Fitting a nanobody to a Pseudomonas secretion protein

A surface that mixes charged and oily groups poses a double problem: a binder must cover the nonpolar parts while compensating any charges it pulls away from water. The target here, a type II secretion system F domain protein from Pseudomonas, has such a site, with arginines on a strand near aromatic side chains on a helix.

Target sequence: MSAEQTLQQYLISLKEGDVVYRESGANSVDRVRVSRTTRTQIILVTGGRYNRTTGASIGSTSGWERSVIMQPTPQIKAKWQRLYLAKWASKTLPGIFQSLTQEQQAELYRQIKAMEAKNKGVDDGQPVPGTDNESPIPCED

Starting nanobody (VHH): QVQLQESGGGLVQPGGSLRLSCAASGSVSSILYMGWYRQPPGKQREWVATINNSDRPDYADSVKGRFAISRDNAKNTVYLQMNDLKPEDTAVYYCNAEFIDEDSWGQGTQVTVSS

Here is the predicted structure of the unmutated complex.
Amino acid sequence: MSAEQTLQQYLISLKEGDVVYRESGANSVDRVRVSRTTRTQIILVTGGRYNRTTGASIGSTSGWERSVIMQPTPQIKAKWQRLYLAKWASKTLPGIFQSLTQEQQAELYRQIKAMEAKNKGVDDGQPVPGTDNESPIPCED
Amino acid sequence: QVQLQESGGGLVQPGGSLRLSCAASGSVSSILYMGWYRQPPGKQREWVATINNSDRPDYADSVKGRFAISRDNAKNTVYLQMNDLKPEDTAVYYCNAEFIDEDSWGQGTQVTVSS
């Protein structure tokens, strides 16, 4: 594996100031900064301590509060991005939309509808000849 | 699509002070964290300080108590007040902005601490 790190190599490489992905439960991933490391522990600026061999949290008071520092794979990064964007779309976007001008709202609506139409064509597995103002793009996620 | 412009570097004597500024322009509302890193001569870039969207600062141990990071949201500018400067603080200082999918970096500003 000439260009990739193992989990152990990744955890050993961490240093003060690095940002890690932390998974807590089934649908919680956050990014947290390393405050310091020792030979055996990673300490985050939020105060949590983690086993440097496994990435697992140390001293959890209950199982549902356990968390793990994850190797920053494309899958974990995409999961964090998805969760962050879903929360933003749910909690922040509605207010932004209401603050836009009518012209801006209409333009955003048209762009969203265009993307929605492309995803239907990609989801069918074939190009859609009738929606030809842009080439189909791969469905992300 | 954020442009970062650092300023405020220079030559200063040990014990002196400097204030670095980093003005952000473009899609500034998408920034998750802003911070400062530095690259001393012949060494790798190292983290100095970060400030998040709630204005909570975090610092590297080597600068705690001497450096202070702050943000002026009206100007989209982050500052690094550097006090009690030491020769080991000599480095190129880089402003950093973190986004959901990437980072942006400034071009850097030189800080030299020598008599």

Residues are numbered sequentially along each chain, without an antibody numbering scheme. All structures and outcomes are computed, and none is confirmed by experiment. Each trial edits the current lead, which is initially the starting nanobody.

The first trial is L32P+D101I. The binder's L32, in CDR1, rests against target W80 and Y84, while its D101, in CDR3, grazes target Q81. Predicted binding is far worse than that of the current lead, and the edits are dropped. The variant cannot be placed reliably on the target. Proline may distort CDR1, but its effect cannot be separated from that of D101I.

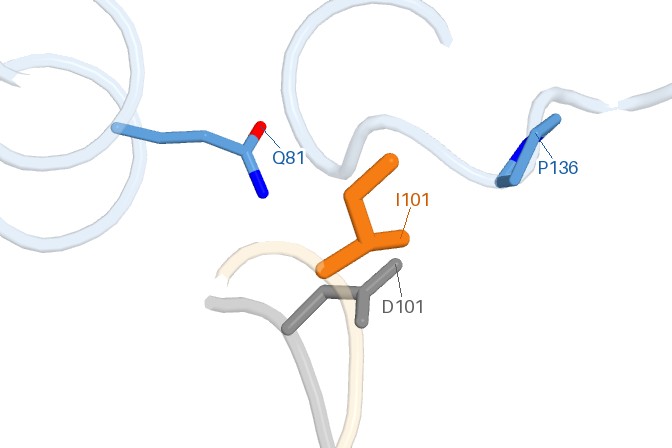
D101I near target Q81 and P136, with the old side chain in gray, the new one in orange and target residues in blue. Throughout, dashed lines are the polar contacts of just the one model drawn; the text goes by what most predictions agree on, which may be fewer bonds.

Trial 2 makes L32M alone, at the same contact with target W80 and Y84. Modelled binding stays about where it was, so the current lead keeps leucine. Methionine meets both rings too, suggesting that a flexible nonpolar side chain of similar size can do the same job.

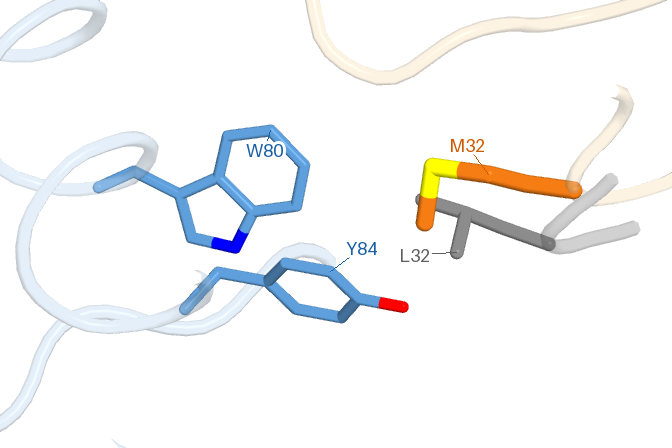
L32M beside target W80 and Y84.

Trial 3 changes CDR2 with N52S+D58Y. N52 has no consistent partner on the target, and D58 lies against target V45. The variant is predicted to bind more tightly and becomes the current lead. S52 also lacks a partner, while Y58 keeps the contact with V45. An aromatic ring plausibly suits valine's methyl groups better than a carboxylate does, although this trial alone cannot assign the credit.

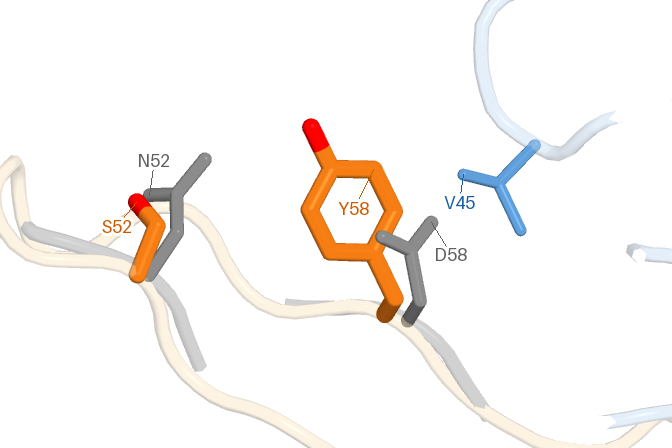
N52S+D58Y, shown with target V45.

Trial 4, Y33D, replaces a CDR1 tyrosine that makes no lasting target contact. The prediction is a better binder, and the edit is carried forward. The binder's new D33 forms a salt bridge with the target's R33. Because the edit stands alone, this added charge pairing is the likely source of the gain.

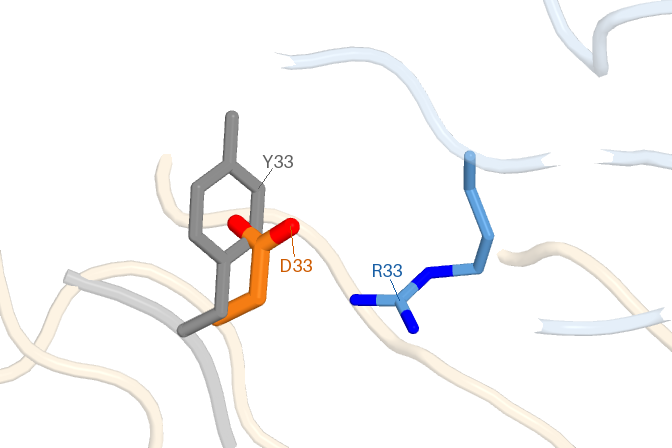
The binder's Y33D edit and the target's R33.

Trial 5 alters CDR3 with I100V+D101Q. I100 nestles against target W80, Y84 and L85 and makes a backbone hydrogen bond to target Q81, which D101 only brushes. Computed binding is worse than that of the current lead, so neither edit is kept. V100 retains the hydrogen bond and touches W80, Q81 and Y84, but no longer reaches L85, while Q101 remains peripheral. The shorter side chain at 100 may cover the helix less fully, though the lost charge at 101 could also matter.

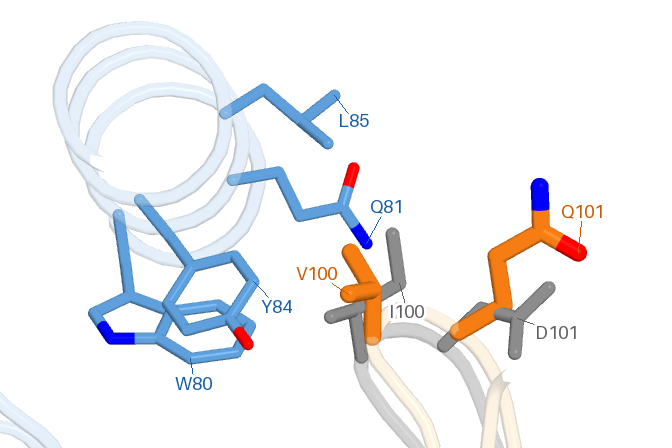
I100V+D101Q with target W80, Q81, Y84 and L85.

Trial 6 is T50I+I100W. T50, in CDR2, lies against target R33 and hydrogen bonds to it, while I100 covers the target helix. Predicted binding gets much worse, and the current lead stands. No dependable bound arrangement emerges. Tryptophan may be too bulky for the helix contact, or isoleucine may crowd the arginine.

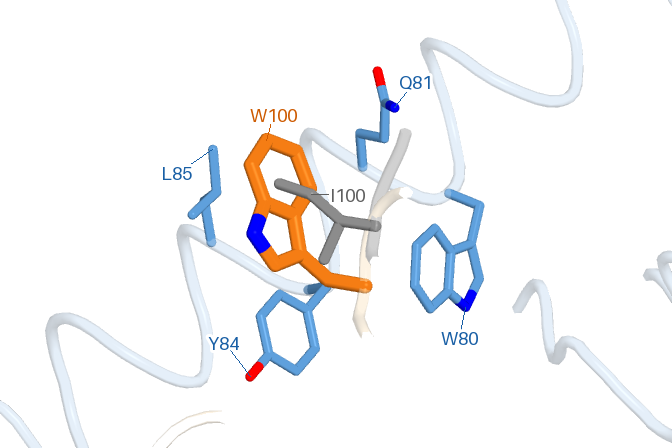
I100W with target W80, Q81, Y84 and L85.

Trial 7, S52N, restores the original asparagine where serine has no regular target contact. The variant is expected to bind about as tightly as the current lead, and S52 stays. Asparagine again finds no partner. The indifference of this position points to D58Y as the useful edit in trial 3.

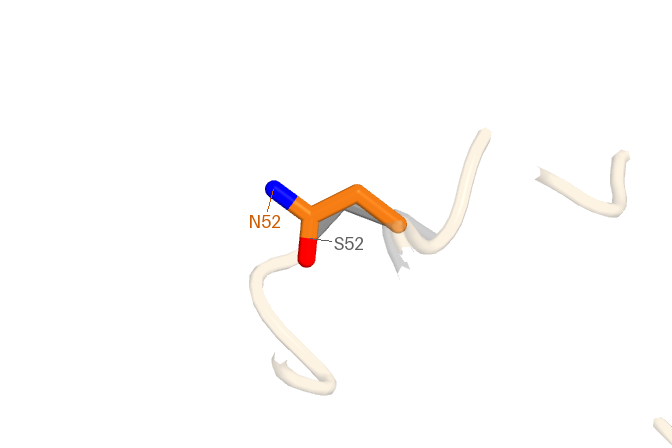
S52N, with no target residue near enough to draw.

Trial 8 combines M34I+N53K, in CDR1 and CDR2 respectively, where neither old residue steadily engages the target. The variant is modelled as a better binder and becomes the current lead. Neither new residue engages the target either, and the hydrogen bond from binder T50 to target R33 disappears. The contacts do not explain this gain.

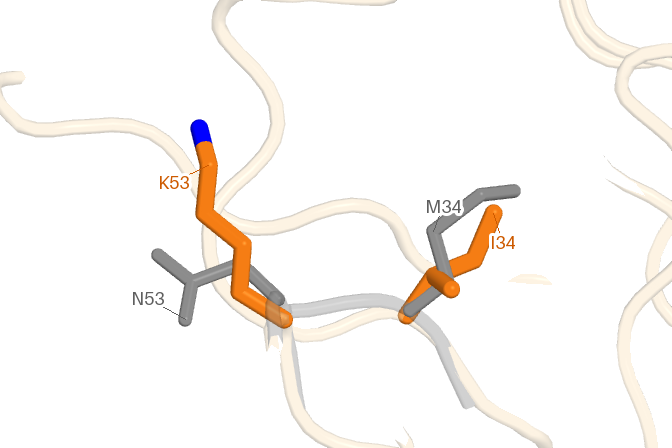
M34I+N53K, with no target residue close enough to show.

Trial 9, L32D, puts a carboxylate in place of the leucine lying on target W80 and Y84. Predicted binding falls far below that of the current lead, and leucine is retained. D32 loses both rings and only skims target R31, although binder T50 regains its hydrogen bond. Together with the tolerated methionine, this suggests that position 32 needs nonpolar bulk, for which a nearby opposite charge is no substitute.

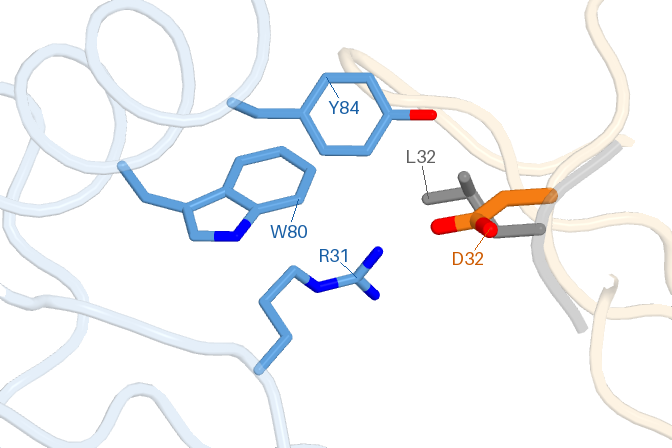
L32D with target R31, W80 and Y84.

Trial 10 is I100V+D103K. I100 sits on the target helix, and D103, also in CDR3, lightly touches target R31. Modelled binding gets far worse, so both edits are discarded. The variant has no trustworthy placement. The loss exceeds that seen with valine in trial 5, perhaps because lysine repels R31, though the two variants also differ elsewhere.

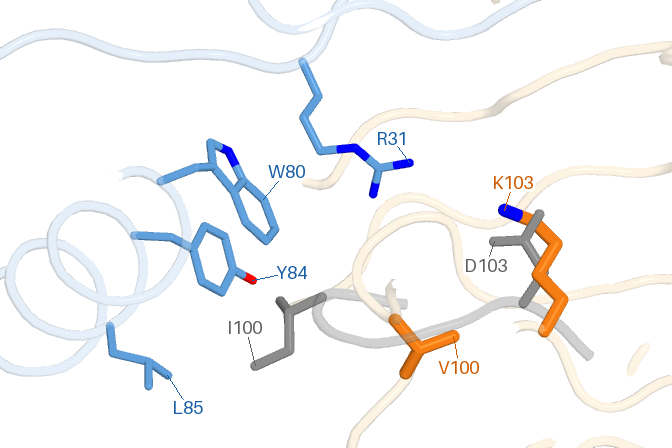
I100V+D103K with target R31, W80, Y84 and L85.

Trial 11 makes L32I+K53P. L32 contacts target W80 and Y84, whereas K53 has no steady partner. The variant is predicted to bind less tightly, leaving the current lead in place. I32 still meets both rings and P53 stays clear of the target. Binder T50 even recovers its hydrogen bond to target R33, and binder I100 adds packing against target Q81, so the contacts offer no clear explanation. Isoleucine's branching may fit less well, or proline may strain CDR2.

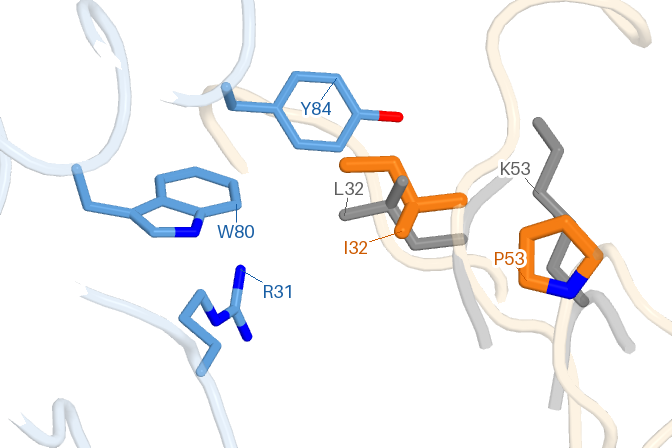
L32I+K53P with target R31, W80 and Y84.

Trial 12, Y58M+I100N, replaces the tyrosine on target V45 and the isoleucine on target W80, Y84 and L85. The prediction is a much poorer binder, and the pair is set aside. Its position on the target is too uncertain to reveal new contacts. A polar amide probably suits the oily helix face poorly, and losing the ring at 58 may add to the cost.

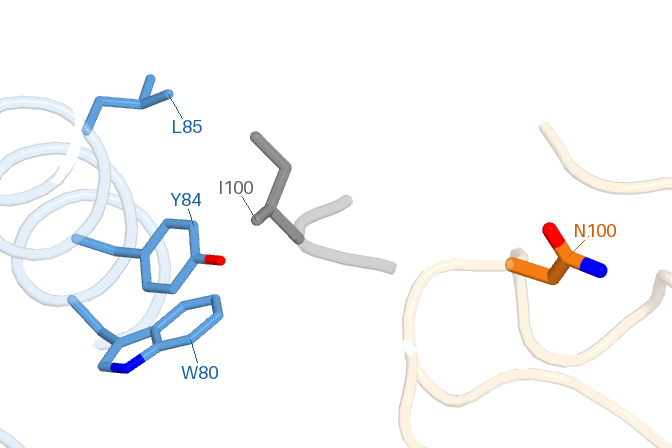
I100N, overlaid on the earlier design's pose, with target W80, Y84 and L85.

Trial 13, L32R+I100L, changes both binder residues that rest on target W80 and Y84. Computed binding is far weaker than that of the current lead, which is kept. No reliable complex is obtained. A charge at 32 may disrupt the nonpolar contact, as aspartate appears to, but leucine's different shape at 100 could contribute.

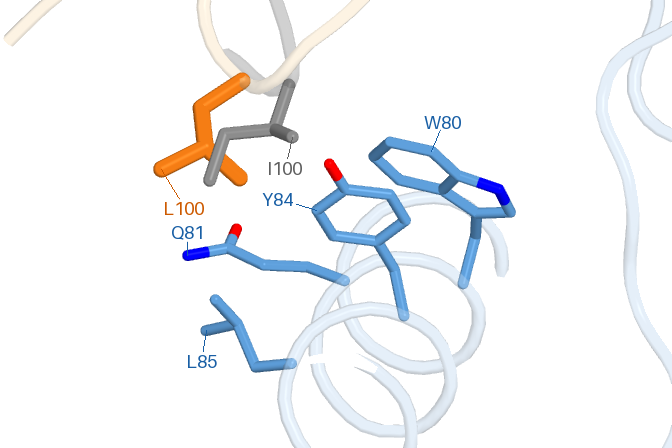
I100L with target W80, Q81, Y84 and L85.

Trial 14 is K53R+S54G, at neighboring CDR2 positions without persistent target contacts. Predicted binding stays roughly level, and the edits are not adopted. R53 just reaches target Y84, while G54 finds no partner. Keeping the positive charge and adding only a glancing contact presumably changes little.

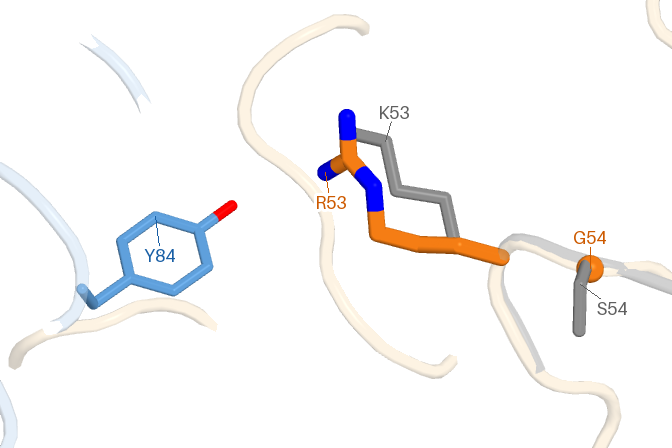
K53R+S54G near target Y84.

Trial 15 is Y58W+D103N. Y58 lies on target V45, and D103 grazes target R31. The variant is expected to bind much less tightly, and the current lead is unchanged. Its bound geometry is unresolved. The larger ring may not fit, or removing a negative charge near R31 may be costly, which would agree with trial 10.

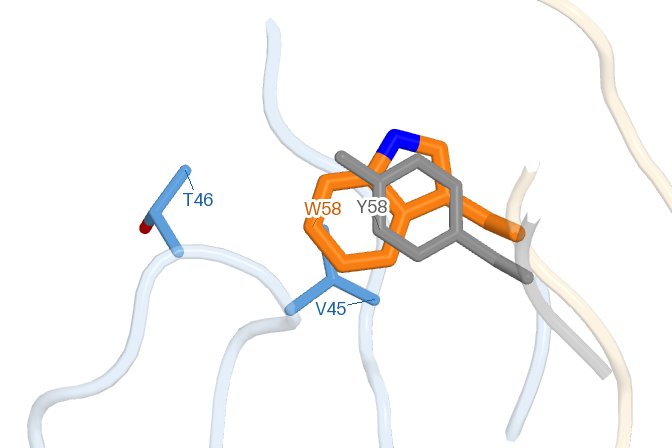
Y58W with target V45 and T46.

The best design overall is therefore the one from trial 8, carrying Y33D+M34I+N52S+N53K+D58Y. It is predicted to bind far better than the starting nanobody, with moderate confidence in the modelled interface.

Final sequence: QVQLQESGGGLVQPGGSLRLSCAASGSVSSILDIGWYRQPPGKQREWVATISKSDRPYYADSVKGRFAISRDNAKNTVYLQMNDLKPEDTAVYYCNAEFIDEDSWGQGTQVTVSS

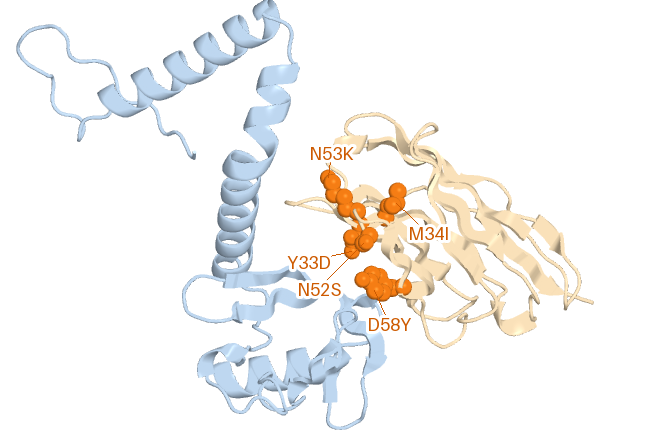
The whole final complex, with the target in pale blue, the binder in pale orange and side chains that differ from the start as orange spheres.

Against this target, the predictions favor medium-sized nonpolar side chains on the helix face formed by W80, Y84 and L85. Leucine or methionine serves at binder position 32. Isoleucine is the safest choice at 100, where the backbone also bonds to target Q81, although every replacement there comes paired with another edit.

Opposite the target's arginines, the predictions favor acids. Binder D33 pairs with target R33, and the unedited binder E98 pairs with both R31 and R33. The binder's Y37, W47 and T50 also surround R33, though a hydrogen bond from T50 appears dispensable. Tyrosine is the best-supported choice at binder position 58, over target V45, and binder I34 and K53 are worth keeping together despite their unexplained benefit.

The predictions argue most directly against an acid at binder position 32. On the weaker evidence of paired edits, they also discourage arginine or isoleucine there, proline at 32 or 53, a change of size, shape or polarity at 100, and removal of the negative charge at 103.